Side-chain replacements in a minibinder against a Nitrospirota phosphatase-domain protein

The target is the tyrosine specific protein phosphatases domain-containing protein from Nitrospirota.

Target sequence, possibly one domain of the protein: MHLITETLLVGNINDAREPQVNIGALLLVAAEYTLESPGWLLSGRIPFSEYAEAEPLLLDRAVSWVEQHHSGNRVMVCCRAGMGRSVSVVMAYLCCVQGMTYDEVLKLVMRRRPGAMPLPNLEEAITQVRLLREARATDKKNLASHPAAAS

Starting binder sequence: EEEFFDMSSEEQLEHFREFLRLYLRYIARRNGAGPEEIAAAEEIFDQMMTDEVARELFRLYLRYMRRL

Structure prediction before any mutation:
């Protein structure tokens, strides 16, 4: 497994099957695997197809999952090789939630995970995730301001 | 500086070859290529992407990534 930041990691399927005890949350993003996780570990599964472009709706769900479980936790995102899908999810999170530019995140990931292979449409997919997140933020703001109008 | 582990050299090379194929398909789609044009490009890719060529491109890719 590889530290991308102090609290965000990428791993392969073996890292997902035998998680280190310092991992507080694990997200499996490989469609070709399922896992039974130990009871001490917060875990989720969002199935990306191997050797496919990043689907923006799946990427949005994955980013939201990491955001929900990142507070106070070390979060590891796993796929088969720990090089493509998992890296892409972490990059999307850093861009969409922590406000880093794509170029900053690319440089960080390439330093921290030698051999990383971000999905080819990732920057475009991140743009779509940002739009989806902005739309939800607008909807929540409107509902909080005028709850009776939501009916 | 950590090198990747838990994959053989052959598995790494195959993973890289499939990554390049996915990238080829993405670029072709973005440039307006249809399914027949993409299939033709993949056939050329398969002919050109021998193990020796893929190893050299993978070496160059890793070198480029370390310079970022």
């Amino acid at each position: 497994m590889h530290l991308i930041t102090e609290t965000l990691l990428v791993g392969n399927i073996n890292d997902a099957r035998e998680p280190q005890v310092n991992i507080g949350a694990l997200l499996l993003v490989a469609a070709e695997y399922t896992l039974e996780s130990p009871g001490w570990l917060l875990s989720g599964r969002i199935p990306f197809s191997e050797y496919a472009e990043a689907e923006p709706l799946l990427l949005d769900r994955a980013v939201s999952w990491v955001e929900q479980h990142h507070s106070g936790n070390r979060v590891m995102v796993c796929c088969r090789a720990g090089m493509g899908r998992s890296v892409s999810v972490v990059m999307a999170y850093l861009c969409c939630v922590q406000g880093m530019t794509y170029d900053e995140v690319l440089k960080l990931v390439m330093r921290r995970r030698p051999g990383a292979m971000p999905l080819p449409n990732l920057e475009e997919a991140i743009t779509q995730v940002r739009l989806l997140r902005e739309a939800r933020a607008t909807d929540k703001k409107n509902l909080a301001s005028h709850p009776a109008a939501a009916s | 500086e950590e090198e990747f582990f838990d994959m053989s050299s052959e598995e790494q090379l195959e993973h890289f070859r499939e990554f390049l194929r996915l990238y080829l398909r993405y670029i072709a789609r973005r440039n307006g290529a249809g399914p027949e044009e993409i299939a033709a490009a993949e056939e050329i890719f398969d002919q050109m992407m021998t193990d020796e060529v893929a190893r050299e491109l993978f070496r160059l890719y890793l070198r480029y990534m370390r310079r970022l």

All structures and binding changes described here are computed predictions, not measurements.

1. The first variant changes the starting binder by M to A at position 7, H to R at 15, F to A at 16 and R to L at 30. Binder M7 touches target A81, H15 hydrogen-bonds to target Y51 and R80, F16 rests against target M117, and R30 forms a salt bridge with target E124. Predicted affinity is far lower. The variant cannot be placed reliably on the target, and no single replacement can be blamed. The starting binder remains the parent, the best design so far, from which each new variant is made.

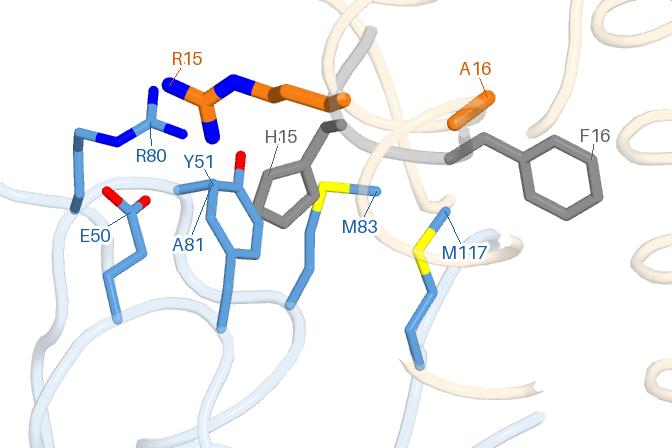
H to R at 15 and F to A at 16, overlaid on the parent's pose near target Y51, R80 and M117, with old side chains gray, new ones orange and target residues blue. Dashes in these pictures mark polar contacts in a single prediction; a bond that most other predictions lack is treated as absent in the text.

2. Next come E to F at position 2 and Y to T at 61. Binder E2 has no lasting partner, while Y61, in helix 3, lies against target M117 and hydrogen-bonds to the backbone of target A116. The variant comes out behind in the prediction and is dropped. Neither new residue holds a contact, and binder M65 loses target M110. Threonine is probably too short to reach where tyrosine does.

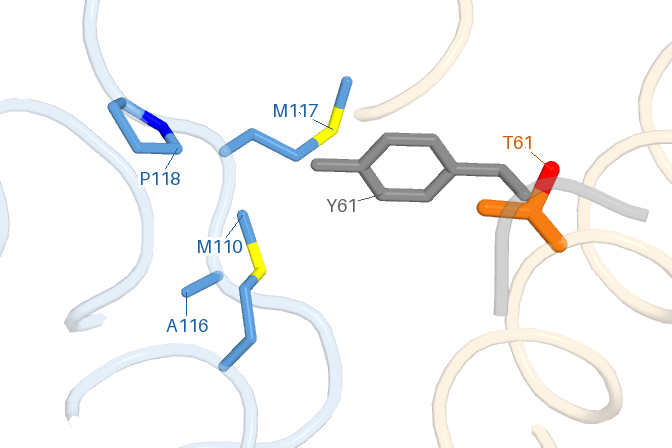
Y to T at 61, with target M110, A116 and M117.

3. This variant has F to R at position 4, a loop residue touching target P114, and L to I at 22, a helix 1 residue against target Y51, A52 and P120. It is a poorer predicted binder, so the parent stays. Binder R4 only grazes target H2, and I22 loses target A52. Binder F5 takes over the P114 contact, but D6 now sits near the like-charged target D15. Either that repulsion or the altered packing could account for the loss.

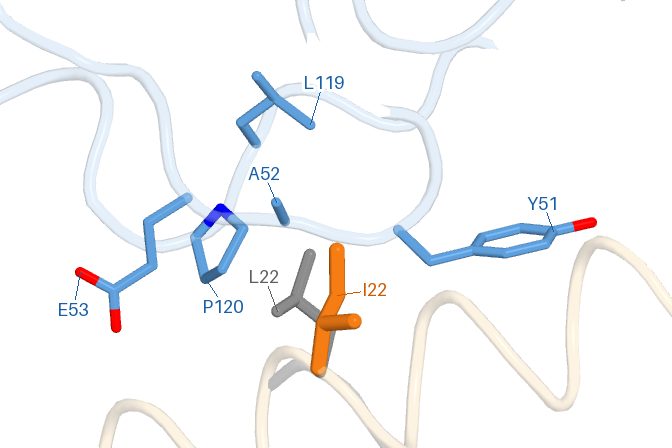
L to I at 22, with target Y51, A52 and P120.

4. Helix 1 receives F to M at position 19 and R to K at 30, where the old residues touch target M117 and pair with target E124, respectively. The combination is predicted to improve binding and becomes the parent. Binder K30 keeps the salt bridge, and M19 reaches target Y51 as well as M117. Binder Y23 gains contact with M117 and a hydrogen bond to the backbone of target P118, although H15 loses its bond to target R80. Flexible methionine may let the helix settle more closely than a rigid ring allows, but its effect is not isolated.

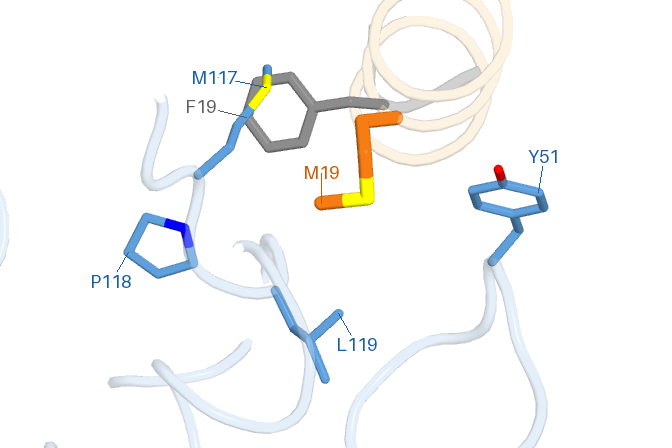
F to M at 19, with target Y51, M117 and P118.

5. The replacements are M to L at position 7 and H to R at 15. Binder M7 touches target A81 from a loop, and H15, in helix 1, nestles among target Y51, A81 and M83. The variant is far inferior by the score and is discarded. L7 holds no contact. R15 gains a salt bridge with target E50 but brings its positive charge close to target R80, which may cost more than the new pairing provides.

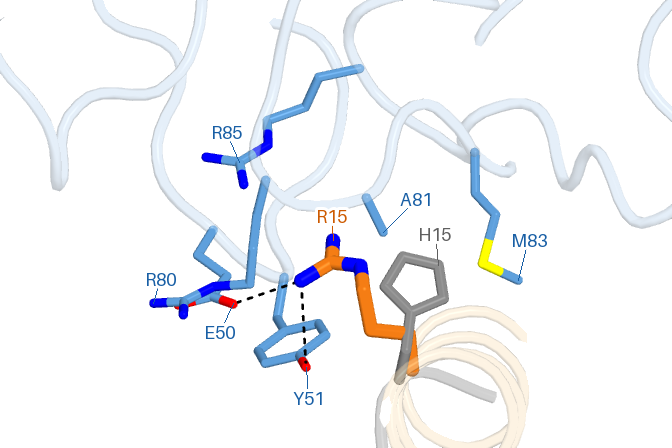
H to R at 15, with target E50, Y51 and R80.

6. This variant combines E to Y at position 18, M to V at 19, Y to F at 23 and Y to L at 61. Binder E18 and M19 both touch target Y51, while Y23 and Y61 hydrogen-bond to the target backbone at P118 and A116. The set is predicted to impair binding severely and is not kept. No dependable pose emerges. Neither phenylalanine nor leucine has a hydroxyl, so losing those hydrogen bonds is a plausible contributor.

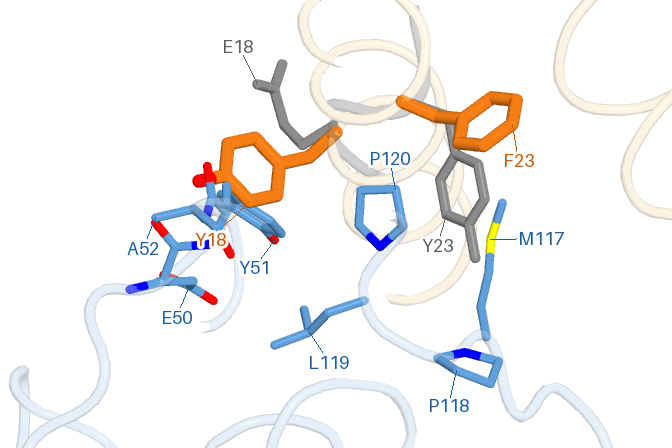
Y to F at 23 and E to Y at 18, overlaid on the parent's pose near target Y51, P118 and P120.

7. Here the changes are L to R at position 20 and L to G at 22. Binder L20 leans on target M117, and L22 on target Y51, A52 and P120. Predicted affinity falls far below that of the parent, which stands. The binder's placement is too uncertain to read contacts from. Arginine puts a charge beside a nonpolar patch, and glycine removes a side chain and tends to loosen helices, so either could be harmful.

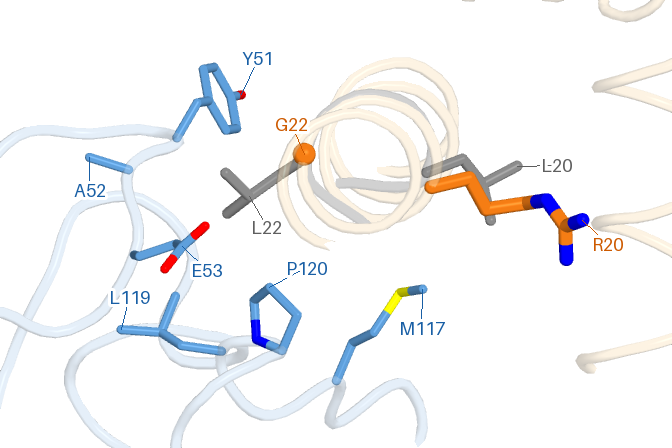
L to G at 22 and L to R at 20, overlaid on the parent's pose near target Y51, M117 and P120.

8. A single replacement, E to A at position 52, alters a helix 3 residue with no stable target contact. Predicted binding is essentially unchanged, and the parent is retained. The alanine finds no partner either, suggesting that this side chain matters little to the interface.

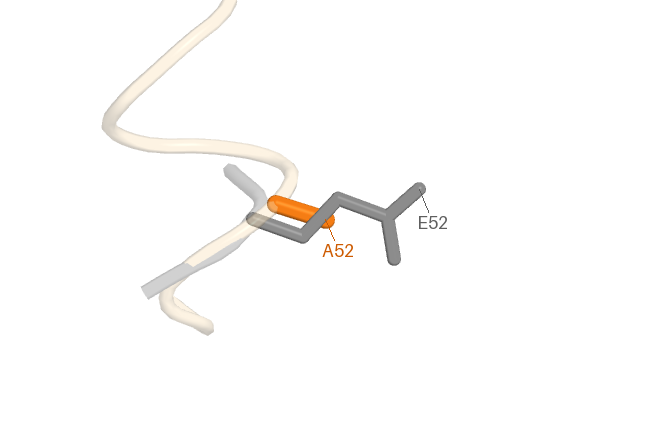
E to A at 52, with no target residue near enough to draw.

9. The replacement M to Q at position 65 affects a helix 3 residue lying against target M110, P114, G115 and A116. The variant comes out ahead in the prediction and is the new parent. Q65 still touches M110 and G115, and adds hydrogen bonds to the target backbone at G115 and A116. Because the replacement is made alone, the gain belongs to it. The likely reason is that glutamine has about the reach of methionine but ends in an amide, which can satisfy the exposed backbone of a loop.

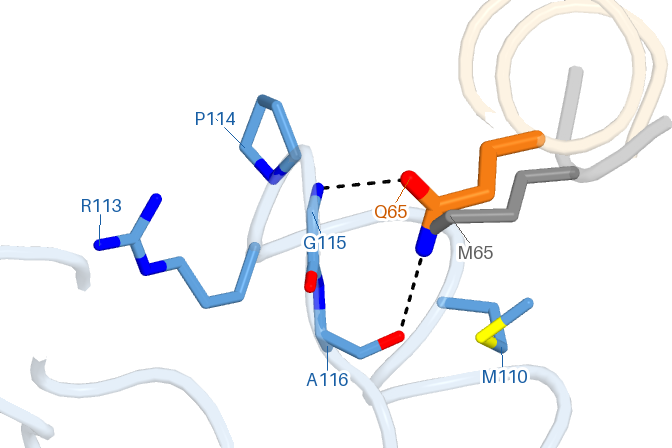
M to Q at 65, with target M110, G115 and A116.

10. This variant carries H to I at position 15 and L to R at 68. Binder H15 contacts target Y51, A81 and M83, and the terminal L68 touches target M110. It is a much poorer predicted binder and is set aside. R68 holds no contact, so nonpolar packing at M110 is lost. I15 keeps the histidine's neighbours and adds target R80, so its contacts reveal no obvious fault, though isoleucine lacks histidine's polar ring.

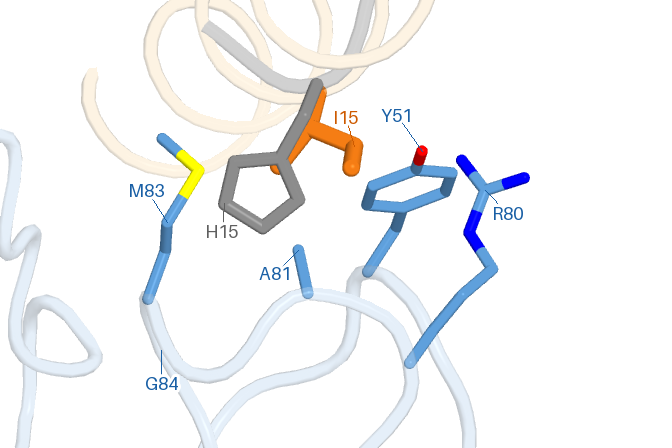
H to I at 15, with target Y51, R80, A81 and M83.

11. The replacements are E to N at position 18, M to F at 19, L to I at 20 and L to E at 68. In the parent, E18 touches target Y51, M19 target M117 and L119, L20 target M117, and L68 target M110. The variant falls far behind in the prediction and is not adopted. N18 keeps its partner, but F19 retains only M117, and I20 and E68 disengage. Binder Y23 also loses packing against target M117 and P118. Poorer nonpolar fit around the two target methionines probably outweighs the gains, which include hydrogen bonds from binder H15.

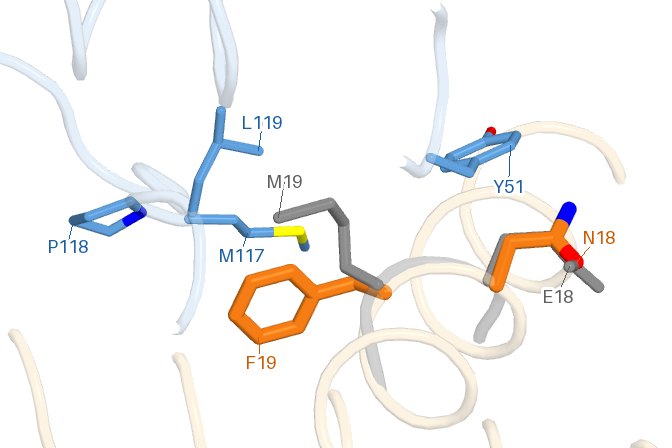
M to F at 19 and E to N at 18, with target Y51, M117 and L119.

12. Next are F to E at position 5, H to I at 15, Y to F at 23 and R to K at 29. Binder F5 has no regular partner, H15 touches target Y51, A81 and M83, Y23 lies along target M117, P118 and P120, and R29 pairs with target E53. Predicted affinity is much lower, and the parent remains. E5 is unengaged and K29 preserves the salt bridge, but I15 loses Y51. F23 keeps only P120 and cannot hydrogen-bond to the P118 backbone. Positions 15 and 23 are therefore the likeliest causes.

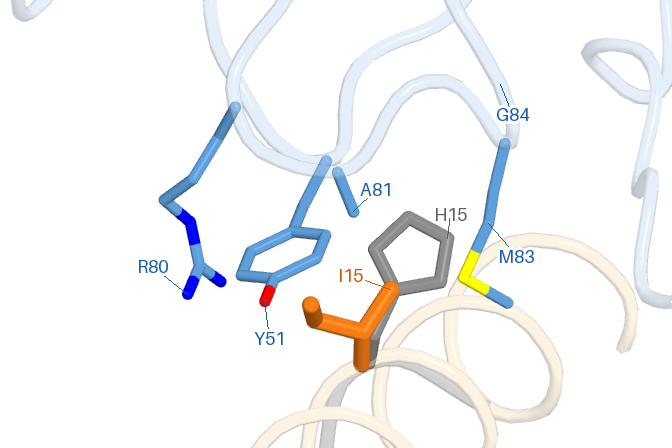
H to I at 15, with target Y51, R80 and M83.

13. This variant makes L to F at position 22, Y to L at 23, Y to W at 61 and Q to N at 65. Binder L22 contacts target Y51, A52 and P120, and the other three hydrogen-bond to the target backbone between G115 and P118. By the score it is far inferior, so the parent is kept. F22 retains its neighbours and W61 still bonds to target A116. However, L23 and N65 lose their backbone bonds, and binder Y26 loses target E124. Leucine lacks a polar group, and asparagine, one carbon shorter than glutamine, probably cannot reach.

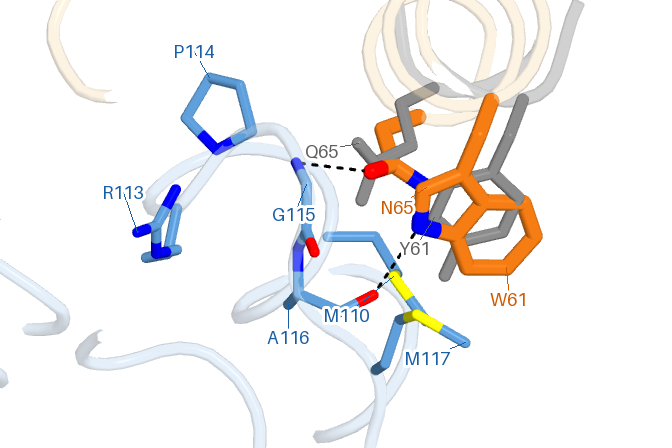
Q to N at 65 and Y to W at 61, with target M110, G115 and A116.

14. The replacement L to E at position 60 puts a charge on a helix 3 site that does not consistently touch the target. The variant is about level with the parent in the prediction and is not carried forward. E60 also stays out of the interface, which presumably explains the tolerance.

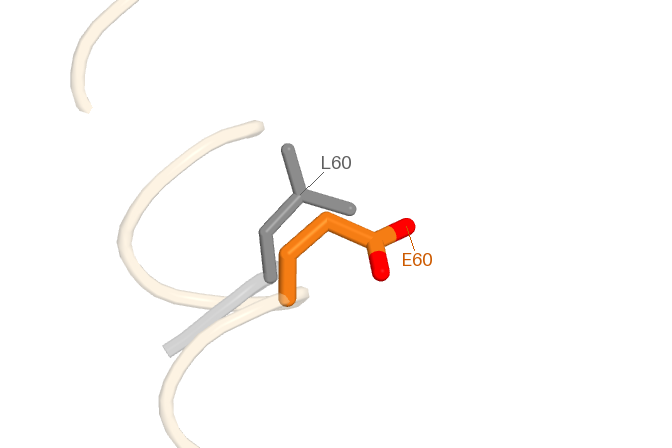
L to E at 60, with no target residue near enough to draw.

15. Also in helix 3, L to V at position 57 shortens a side chain with no persistent target partner. Predicted affinity hardly moves, and the parent stays. V57 makes no lasting contact. A backbone hydrogen bond appears between binder L68 and target R111, without evident benefit.

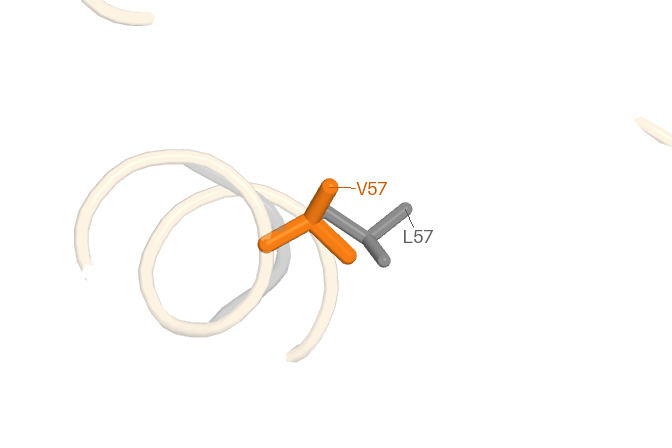
L to V at 57, with no target residue near enough to draw.

16. This variant has D to E at position 6, M to L at 7, R to K at 17 and Y to W at 64. Binder D6 only brushes target N12 and N14, M7 touches target A81, R17 has no regular partner, and Y64 rests on target M110. It is a better predicted binder and becomes the parent. E6 hydrogen-bonds to target N12 and forms a salt bridge with target R113, while the backbone of binder F5 bonds to target N12 and N14. L7 and W64 keep their predecessors' partners, and K17 remains free. Glutamate's extra reach may anchor the loop, though no variant isolates it. The presence of L7 here also suggests that R15 is the main liability in variant 5.

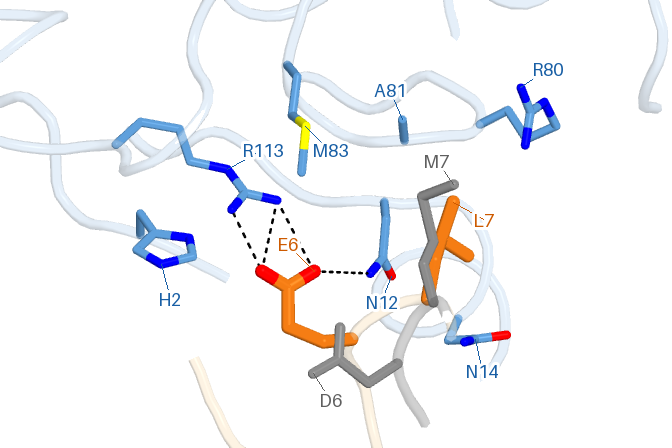
D to E at 6 and M to L at 7, with target N12, N14, A81 and R113.

Variant 16 is the best design overall, with far higher predicted affinity than the start. It carries E6, L7, K17, M19, K30, W64 and Q65 from variants 4, 9 and 16.

Final binder sequence: EEEFFELSSEEQLEHFKEMLRLYLRYIARKNGAGPEEIAAAEEIFDQMMTDEVARELFRLYLRWQRRL

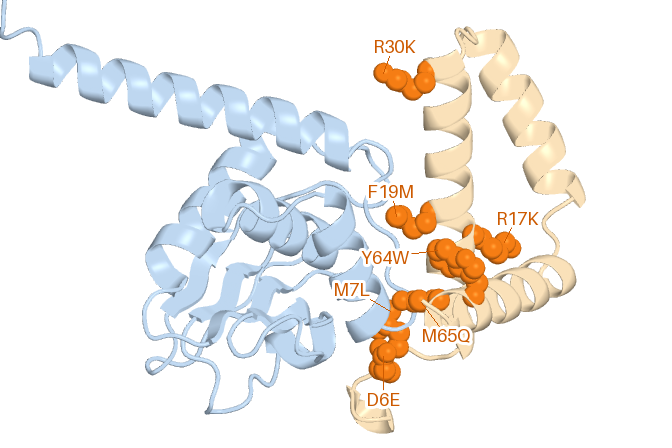
The whole final complex, with the target pale blue, the binder pale orange and side chains that differ from the start as orange spheres.

The predictions favor a binder that hydrogen-bonds to the target backbone around G115 to P118 and covers the nonpolar surface beside it. Binder Y23, Y61 and Q65 supply those bonds through long side chains with polar tips, and the evidence is cleanest for Q65. Nonpolar binder residues surround them: F16, M19 and L20 against target M117, L22 against target Y51 and P120, and W64 and L68 against target M110. At the edges, the favored design pairs binder E6 with target R113, and binder R29 and K30 with target E53 and E124, where Y26 also lies. It keeps histidine at 15, beside target Y51, A81 and M83.

The predictions disfavor arginine or isoleucine at binder position 15, loss of the hydroxyl at 23, shorter side chains at 61 or 65, glycine at 22 and charges at 20 or 68, although each warning comes from combined replacements. Binder positions 52, 57 and 60 tolerate the replacements tried, with no clear predicted gain.